The target is a GntR family transcriptional regulator from Anaerococcus. Its binding site is a helical surface where acidic side chains and asparagines surround a few hydrophobic residues.

Target sequence: MAYKSKTKKIKEYIILDILKGNLNYGDKLHDRKFFTSLFKVNPTYVDEVFMELLDENLIENIDGSYYIKADEHHIMILRDEYLNDYINDFIDNLDTIDVSIDEAIRVLNIRNMANG

Starting minibinder, 87 residues: SRFMRAVYDAVYEVVRENRGKSEEELQRLAAEAARRVFERFVAEIERSEPDPERREERIREVARLYLRSQSFLSQVFVRRVLRFLAR

Predicted starting complex, target first:
């Protein structure tokens, strides 16, 4: 089902802006039309993302507009949450191609030593 | 998710409140804090969700998220919180 993928993409777009420092505490989030136009999706997907962000206390509604609530410690927590999520996704993907975690660690170590 | 947000917040707070204790103690406190949030969310679902099929599905998802985060929270996140607080 593409529904989860579309909402995940929109939410991640917003989260990455927060983590990069492009959206800061108190900033006004773009409205629904901005996201429906950018992602070319039904407004229902954007509304769902806004509800998720409200439920997670990352934004608040003031007079019909949404504003960022994530301050410095919230951003640190959010970054670590996504770090763990990305690691779990990476491990899941390795399983689909029958690559062990040990093998992946060896590859990462080689790559890191070559860059370092 | 609202559940994982609550878990990370609870662990952050317990580490902050107890930062003078050993890392091993903080890891145990973090695991306990995460477990309490998990139990609270399960109890809330049991009380609020009337459809037994949806109730079980929601509990299973919360349990999945909880289990996939346990070691990261107690062993990685605790240290990163301490580093953040020390800056």
């Amino acid at each position: 089902m593409a529904y989860k993928s579309k909402t995940k993409k929109i939410k991640e777009y917003i989260i990455l802006d927060i983590l990069k420092g492009n959206l800061n505490y108190g900033d006004k989030l773009h409205d629904r039309k901005f996201f429906t136009s950018l992602f070319k999706v039904n407004p229902t997907y954007v509304d769902e993302v806004f509800m998720e962000l409200l439920d997670e206390n990352l934004i608040e509604n003031i007079d019909g507009s949404y504003y960022i609530k994530a301050d410095e410690h919230h951003i640190m927590i959010l970054r670590d949450e996504y770090l763990n999520d990305y690691i779990n996704d990476f491990i899941d993907n390795l399983d689909t191609i029958d690559v062990s975690i040990d093998e992946a660690i060896r590859v990462l170590n080689i790559r890191n030593m070559a860059n370092g | 998710s609202r559940f994982m947000r609550a878990v990370y917040d609870a662990v952050y707070e317990v580490v902050r409140e107890n930062r003078g204790k050993s890392e091993e103690e903080l890891q145990r406190l973090a695991a306990e804090a995460a477990r309490r949030v998990f139990e609270r969310f399960v109890a809330e679902i049991e009380r609020s969700e009337p459809d037994p099929e949806r109730r079980e599905e929601r509990i299973r998802e919360v349990a999945r998220l909880y289990l996939r985060s346990q070691s990261f929270l107690s062993q990685v996140f605790v240290r990163r919180v301490l580093r953040f607080l020390a800056r």

All structures here were computer models, and the outcomes were predicted from them rather than measured.

The binder began with two helices against the site. Helix 1 presented Arg5, Tyr8 and Tyr12, and helix 3 presented Arg68, Phe72, Phe77, Arg80 and Phe84. Each mutant was made from, and compared with, the best design so far, called the reference.

F84R was predicted to be severely damaging. In helix 3, the binder's Phe84 had rested against the target's Glu72, His73 and Met76, and with arginine there the complex could not be modeled reliably. A flexible, charged side chain was probably a poor substitute for the ring, even beside a glutamate.

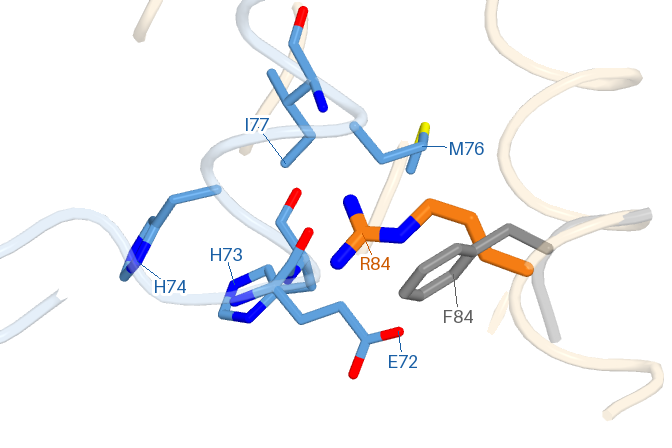
F84R overlaid on the reference pose near target Glu72, His73 and Met76, with the old side chain gray, the new one orange and target residues blue. These views use one predicted model apiece and draw its polar contacts as dashes; only those that persist from model to model count as bonds in the text.

Y12H was far inferior by the score. Tyr12 of binder helix 1 had covered the target's His73, Met76 and Ile77, whereas the mutant had no dependable placement. The smaller, more polar histidine may have shielded this largely hydrophobic patch poorly.

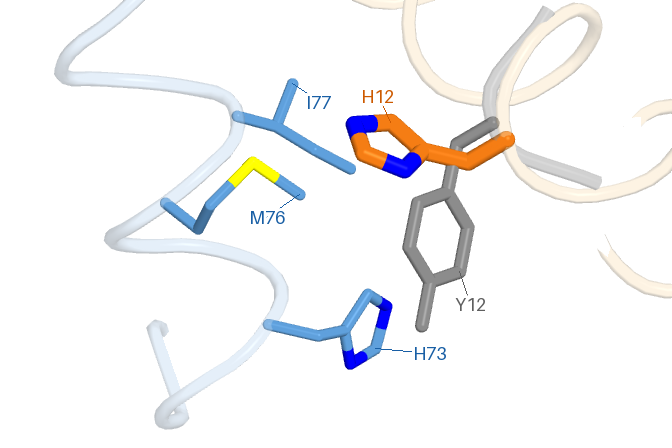
Y12H overlaid on the reference pose, beside target His73, Met76 and Ile77.

F77Y, which added only a hydroxyl, was predicted to be highly damaging. The binder's Phe77 had lain against target Ile77 and Asp80. Burying a polar group there may have been costly, though the mutant's position was too uncertain to tell.

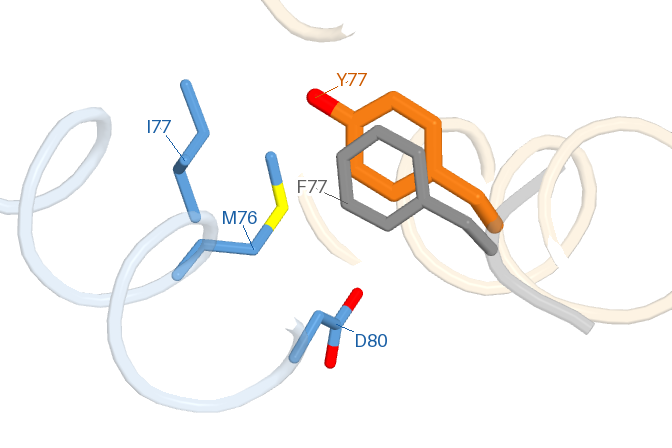
F77Y with target Met76, Ile77 and Asp80.

R80S was predicted to be advantageous and became the reference. The binder's Arg80 had leaned on the target's Asp80 and formed a salt bridge with it; serine hydrogen-bonded to it instead. Elsewhere, a backbone hydrogen bond between binder Ser1 and target Glu56 disappeared. A short donor perhaps satisfied the aspartate with less crowding.

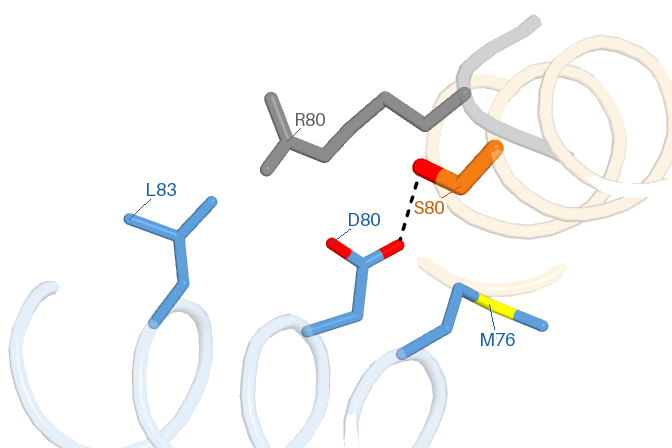
R80S with target Met76, Asp80 and Leu83.

V76Y came out far inferior by the score. Val76 in binder helix 3 had only grazed target Asp80, and the tyrosine mutant yielded no trustworthy complex. That slight original contact did not explain so large a drop.

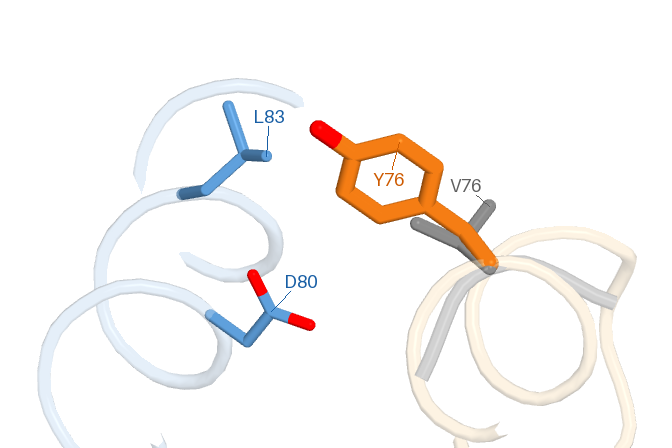
V76Y overlaid on the reference pose, near target Asp80 and Leu83.

V11I was predicted to be strongly damaging. Val11 in binder helix 1 had made no consistent contact with the target, yet one extra carbon left the binder's placement uncertain. The contacts offered no reason.

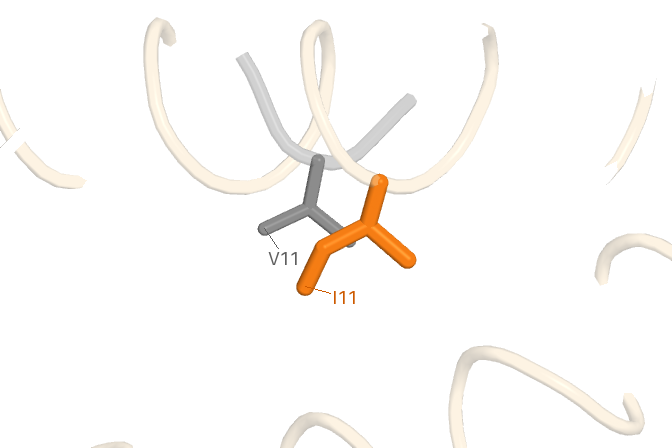
V11I, with no target residue near enough to show.

S69N was superior by the score and was carried forward with R80S. Ser69 in binder helix 3 had just brushed the target's Asn84, while asparagine hydrogen-bonded to both Asn84 and Asn88. Its longer reach and an amide able to donate and accept hydrogen bonds likely suited these partners. Binder Tyr8 also gained a hydrogen bond to target Asn84, and binder Phe77 reached target Met76.

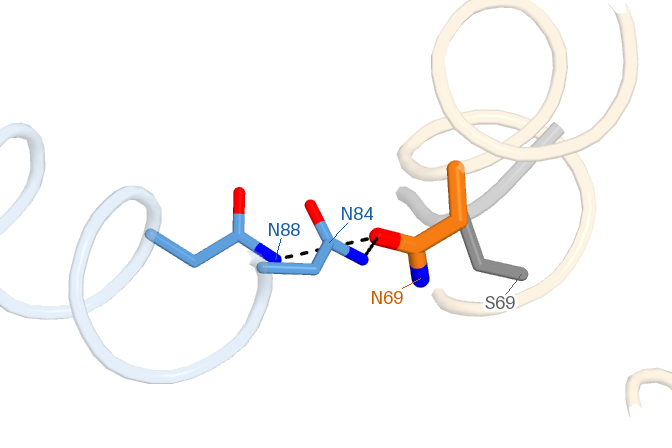
S69N with target Asn84 and Asn88.

F77Y, made on this new reference, was predicted to be damaging. The tyrosine kept the ring's contacts with target Ile77 and Asp80 but lost Met76. Both results at this position suggested that a hydroxyl fitted poorly beside the hydrophobic patch.

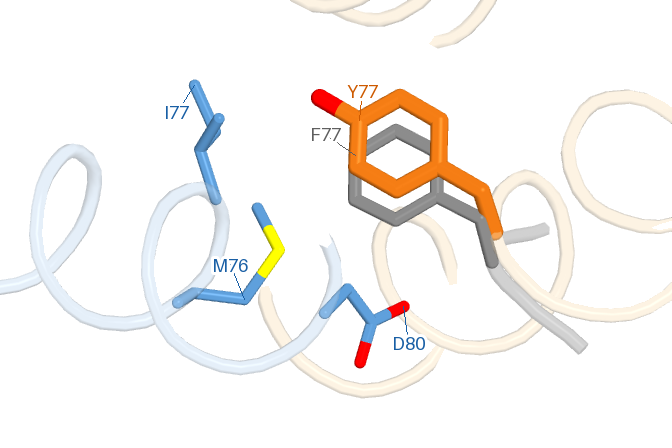
F77Y beside target Met76, Ile77 and Asp80.

V76Y was now predicted to be advantageous and joined the reference. Where valine had scarcely reached target Asp80, tyrosine lay against target Leu83, plausibly burying more hydrophobic surface, although binder Phe77 lost touch with target Met76. Only S69N separated this mutant from the earlier V76Y mutant, so its hydrogen bonds may have steadied the helix enough for the ring to help. A rejected swap can deserve another test once its surroundings change.

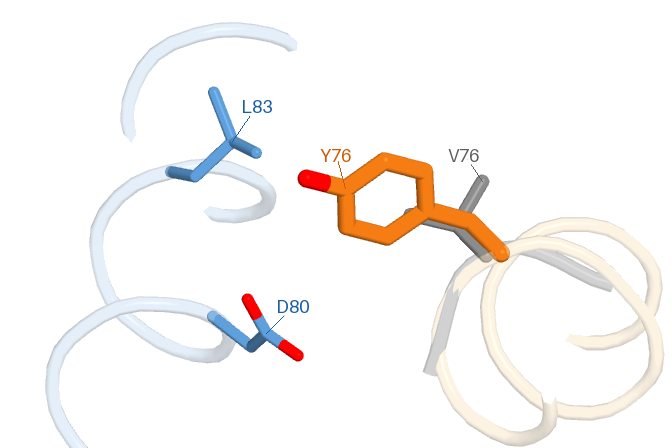
V76Y with target Asp80 and Leu83.

Y12N proved far inferior by the score. With the binder's ring removed from target His73, Met76 and Ile77, no convincing bound arrangement emerged. Like histidine, asparagine was probably too small and polar for that surface.

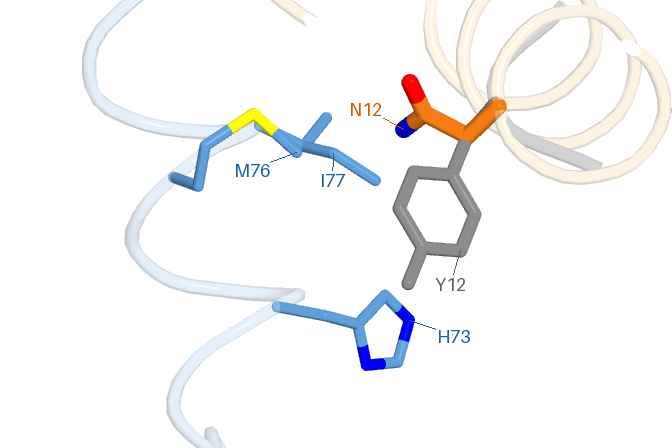
Y12N overlaid on the reference pose, near target His73, Met76 and Ile77.

R68H+N69Q was predicted to be very damaging. The binder's Arg68 had lain along target Asn88, hydrogen-bonded to its backbone and side chain, and formed a salt bridge with target Asp92. Histidine held no lasting contact. Glutamine at binder position 69 kept the bond to Asn84 but not to Asn88. Losing this polar network likely caused the drop, though neither swap could be blamed alone.

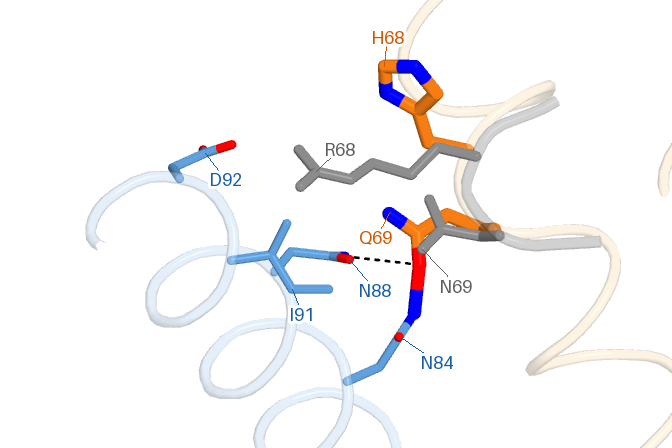
R68H+N69Q with target Asn84, Asn88, Ile91 and Asp92.

V11I was predicted to be tolerated this time, about level with the reference, and was not kept. Neither valine nor isoleucine engaged the target consistently. The interface, now including binder Asn69 and Tyr76, may have become less sensitive to small changes behind it.

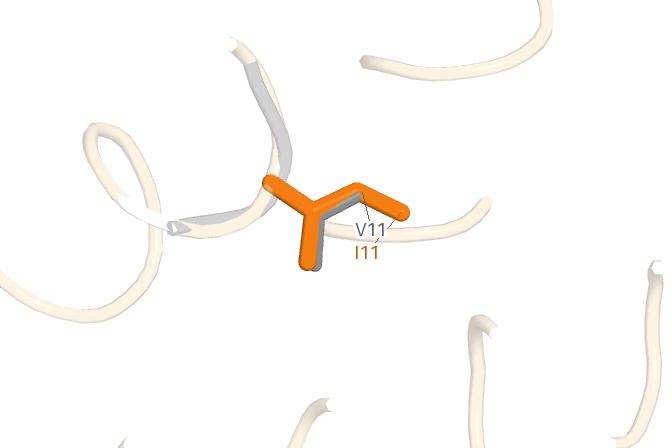
V11I in the binder, with no target residue within drawing distance.

R5A+R79P was superior by the score, and both swaps entered the reference. Alanine at binder position 5 still touched target Glu56 but gave up arginine's salt bridges to Glu56 and Glu81. Binder position 79, in helix 3, had no regular target partner before or after. The contacts did not account for the gain, and proline usually strains a helix; neither swap could be credited from this mutant alone.

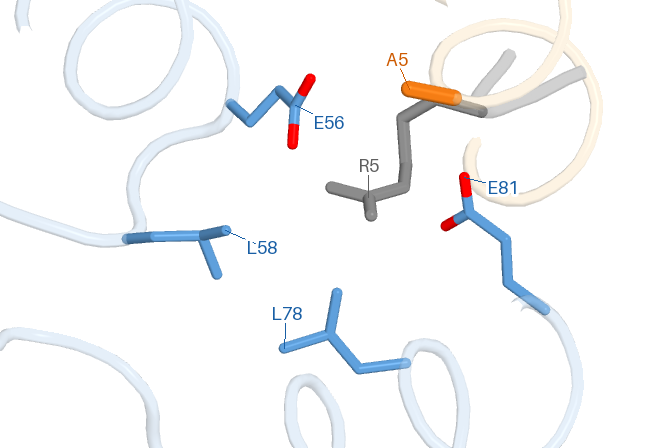
R5A with target Glu56, Leu58, Leu78 and Glu81.

F84R was again predicted to be severely damaging. Of the ring's target partners, Glu72, His73 and Met76, arginine retained only Met76, and it sat close to the target's Arg79. Lost packing and repulsion between positive charges probably both contributed.

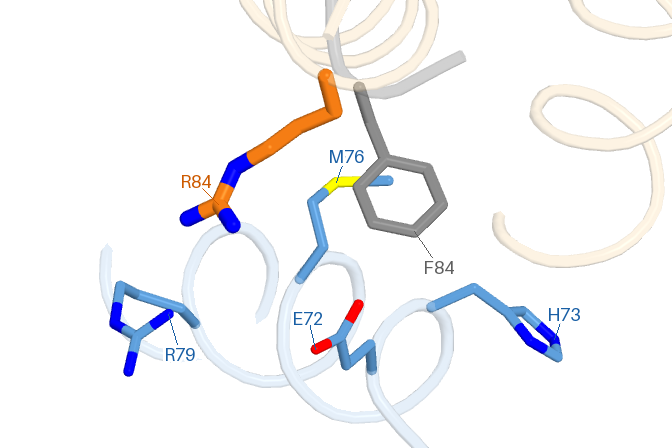
F84R with target Glu72, His73, Met76 and Arg79.

Y8W was inferior by the score. Tyr8 in binder helix 1 had pressed against target Ile77 and Glu81 while hydrogen-bonding to Asn84. Tryptophan touched all three but made no such bond, suggesting that the tyrosine hydroxyl was worth more than a larger ring.

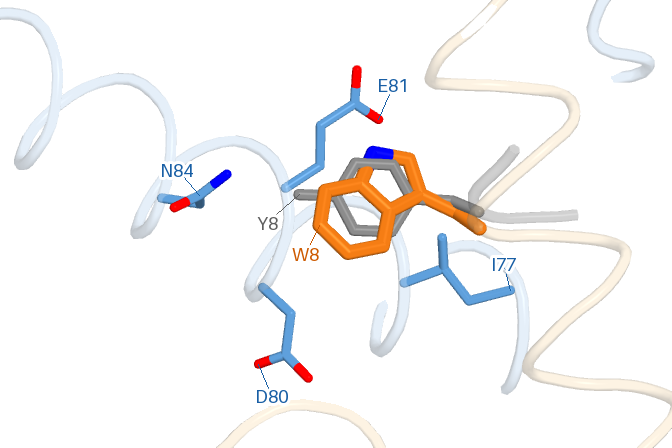
Y8W with target Ile77, Asp80, Glu81 and Asn84.

F72N was predicted to be highly damaging. Phe72 in binder helix 3 had spanned target Asp80 and Asn84. Asparagine stayed against Asn84 and hydrogen-bonded to it, but no longer reached Asp80. The new bond apparently could not replace a broad aromatic face.

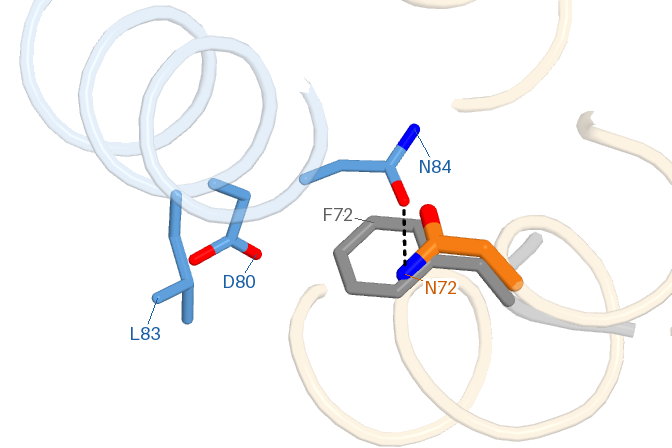
F72N with target Asp80, Leu83 and Asn84.

Y12L was greatly inferior by the score. Leucine met the same target residues as tyrosine, His73, Met76 and Ile77, and binder Phe77 even regained Met76, so the contacts alone did not explain the result. Taken with histidine and asparagine, it implied that tyrosine's size and shape mattered beyond simple hydrophobicity.

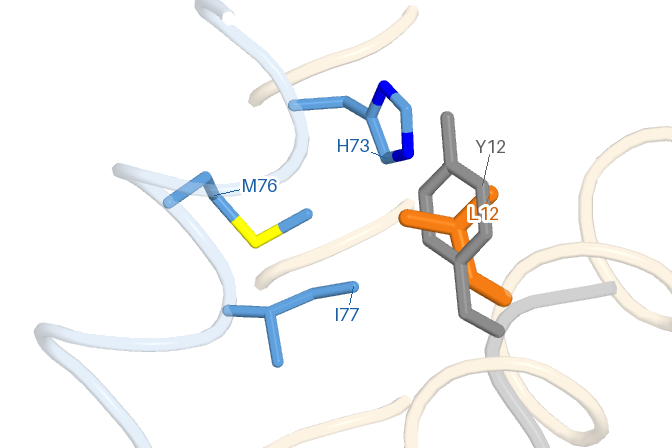
Y12L with target His73, Met76 and Ile77.

A5R was predicted to be tolerated, with no clear change, so the reference kept alanine. Both side chains touched target Glu56, and arginine restored a salt bridge to it without evident benefit, perhaps because water competed for the charges. This reversal pointed to R79P as the likelier source of the earlier paired gain, for reasons the contacts did not reveal.

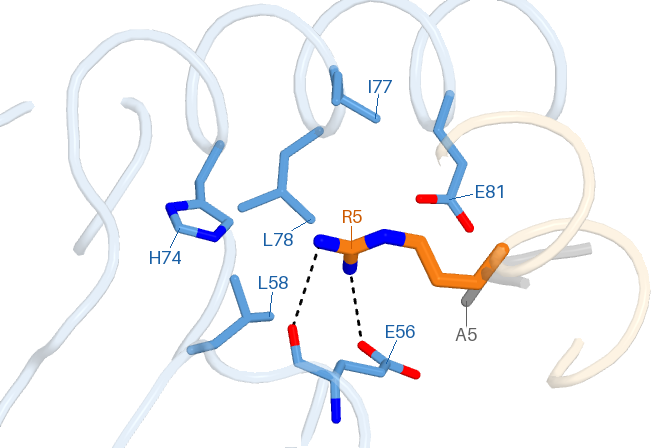
A5R with target Glu56, Leu58, Ile77, Leu78 and Glu81.

The best design overall carried R5A+S69N+V76Y+R79P+R80S. It was far superior to the start by the score, and its interface was modeled with confidence.

Final sequence: SRFMAAVYDAVYEVVRENRGKSEEELQRLAAEAARRVFERFVAEIERSEPDPERREERIREVARLYLRNQSFLSQYFVPSVLRFLAR

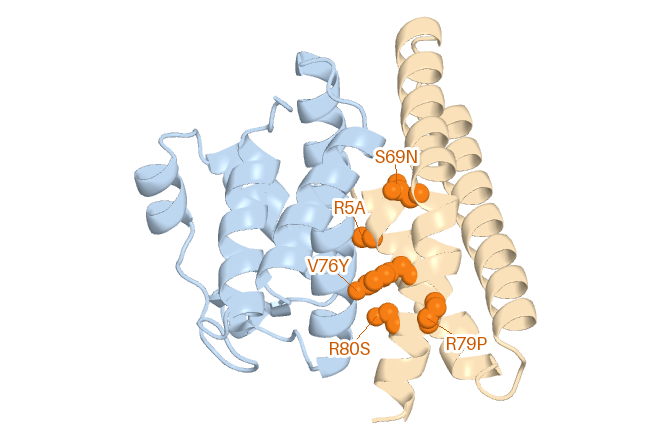
The whole final complex, with the target pale blue, the binder pale orange and side chains that differ from the start as orange spheres.

Against this target, the predictions favored an aromatic core: binder Tyr12, Phe77 and Phe84 over the patch formed by target His73, Met76 and Ile77, and binder Phe72 across target Asp80 and Asn84. Binder Tyr76 extended that cover to target Leu83, but helped only once Asn69 was present.

Around the core, they favored polar groups of suitable reach: binder Tyr8 and Asn69 bonding to target Asn84, binder Asn69 and Arg68 to target Asn88, and Arg68 pairing with target Asp92. Despite the site's acidity, positive charge was not rewarded everywhere. Serine was preferred to arginine at binder position 80, and alanine sufficed at 5. The binder swaps to avoid were smaller residues at 12, asparagine at 72, a hydroxyl on the ring at 77, tryptophan at 8, arginine at 84, and histidine at 68 together with glutamine at 69.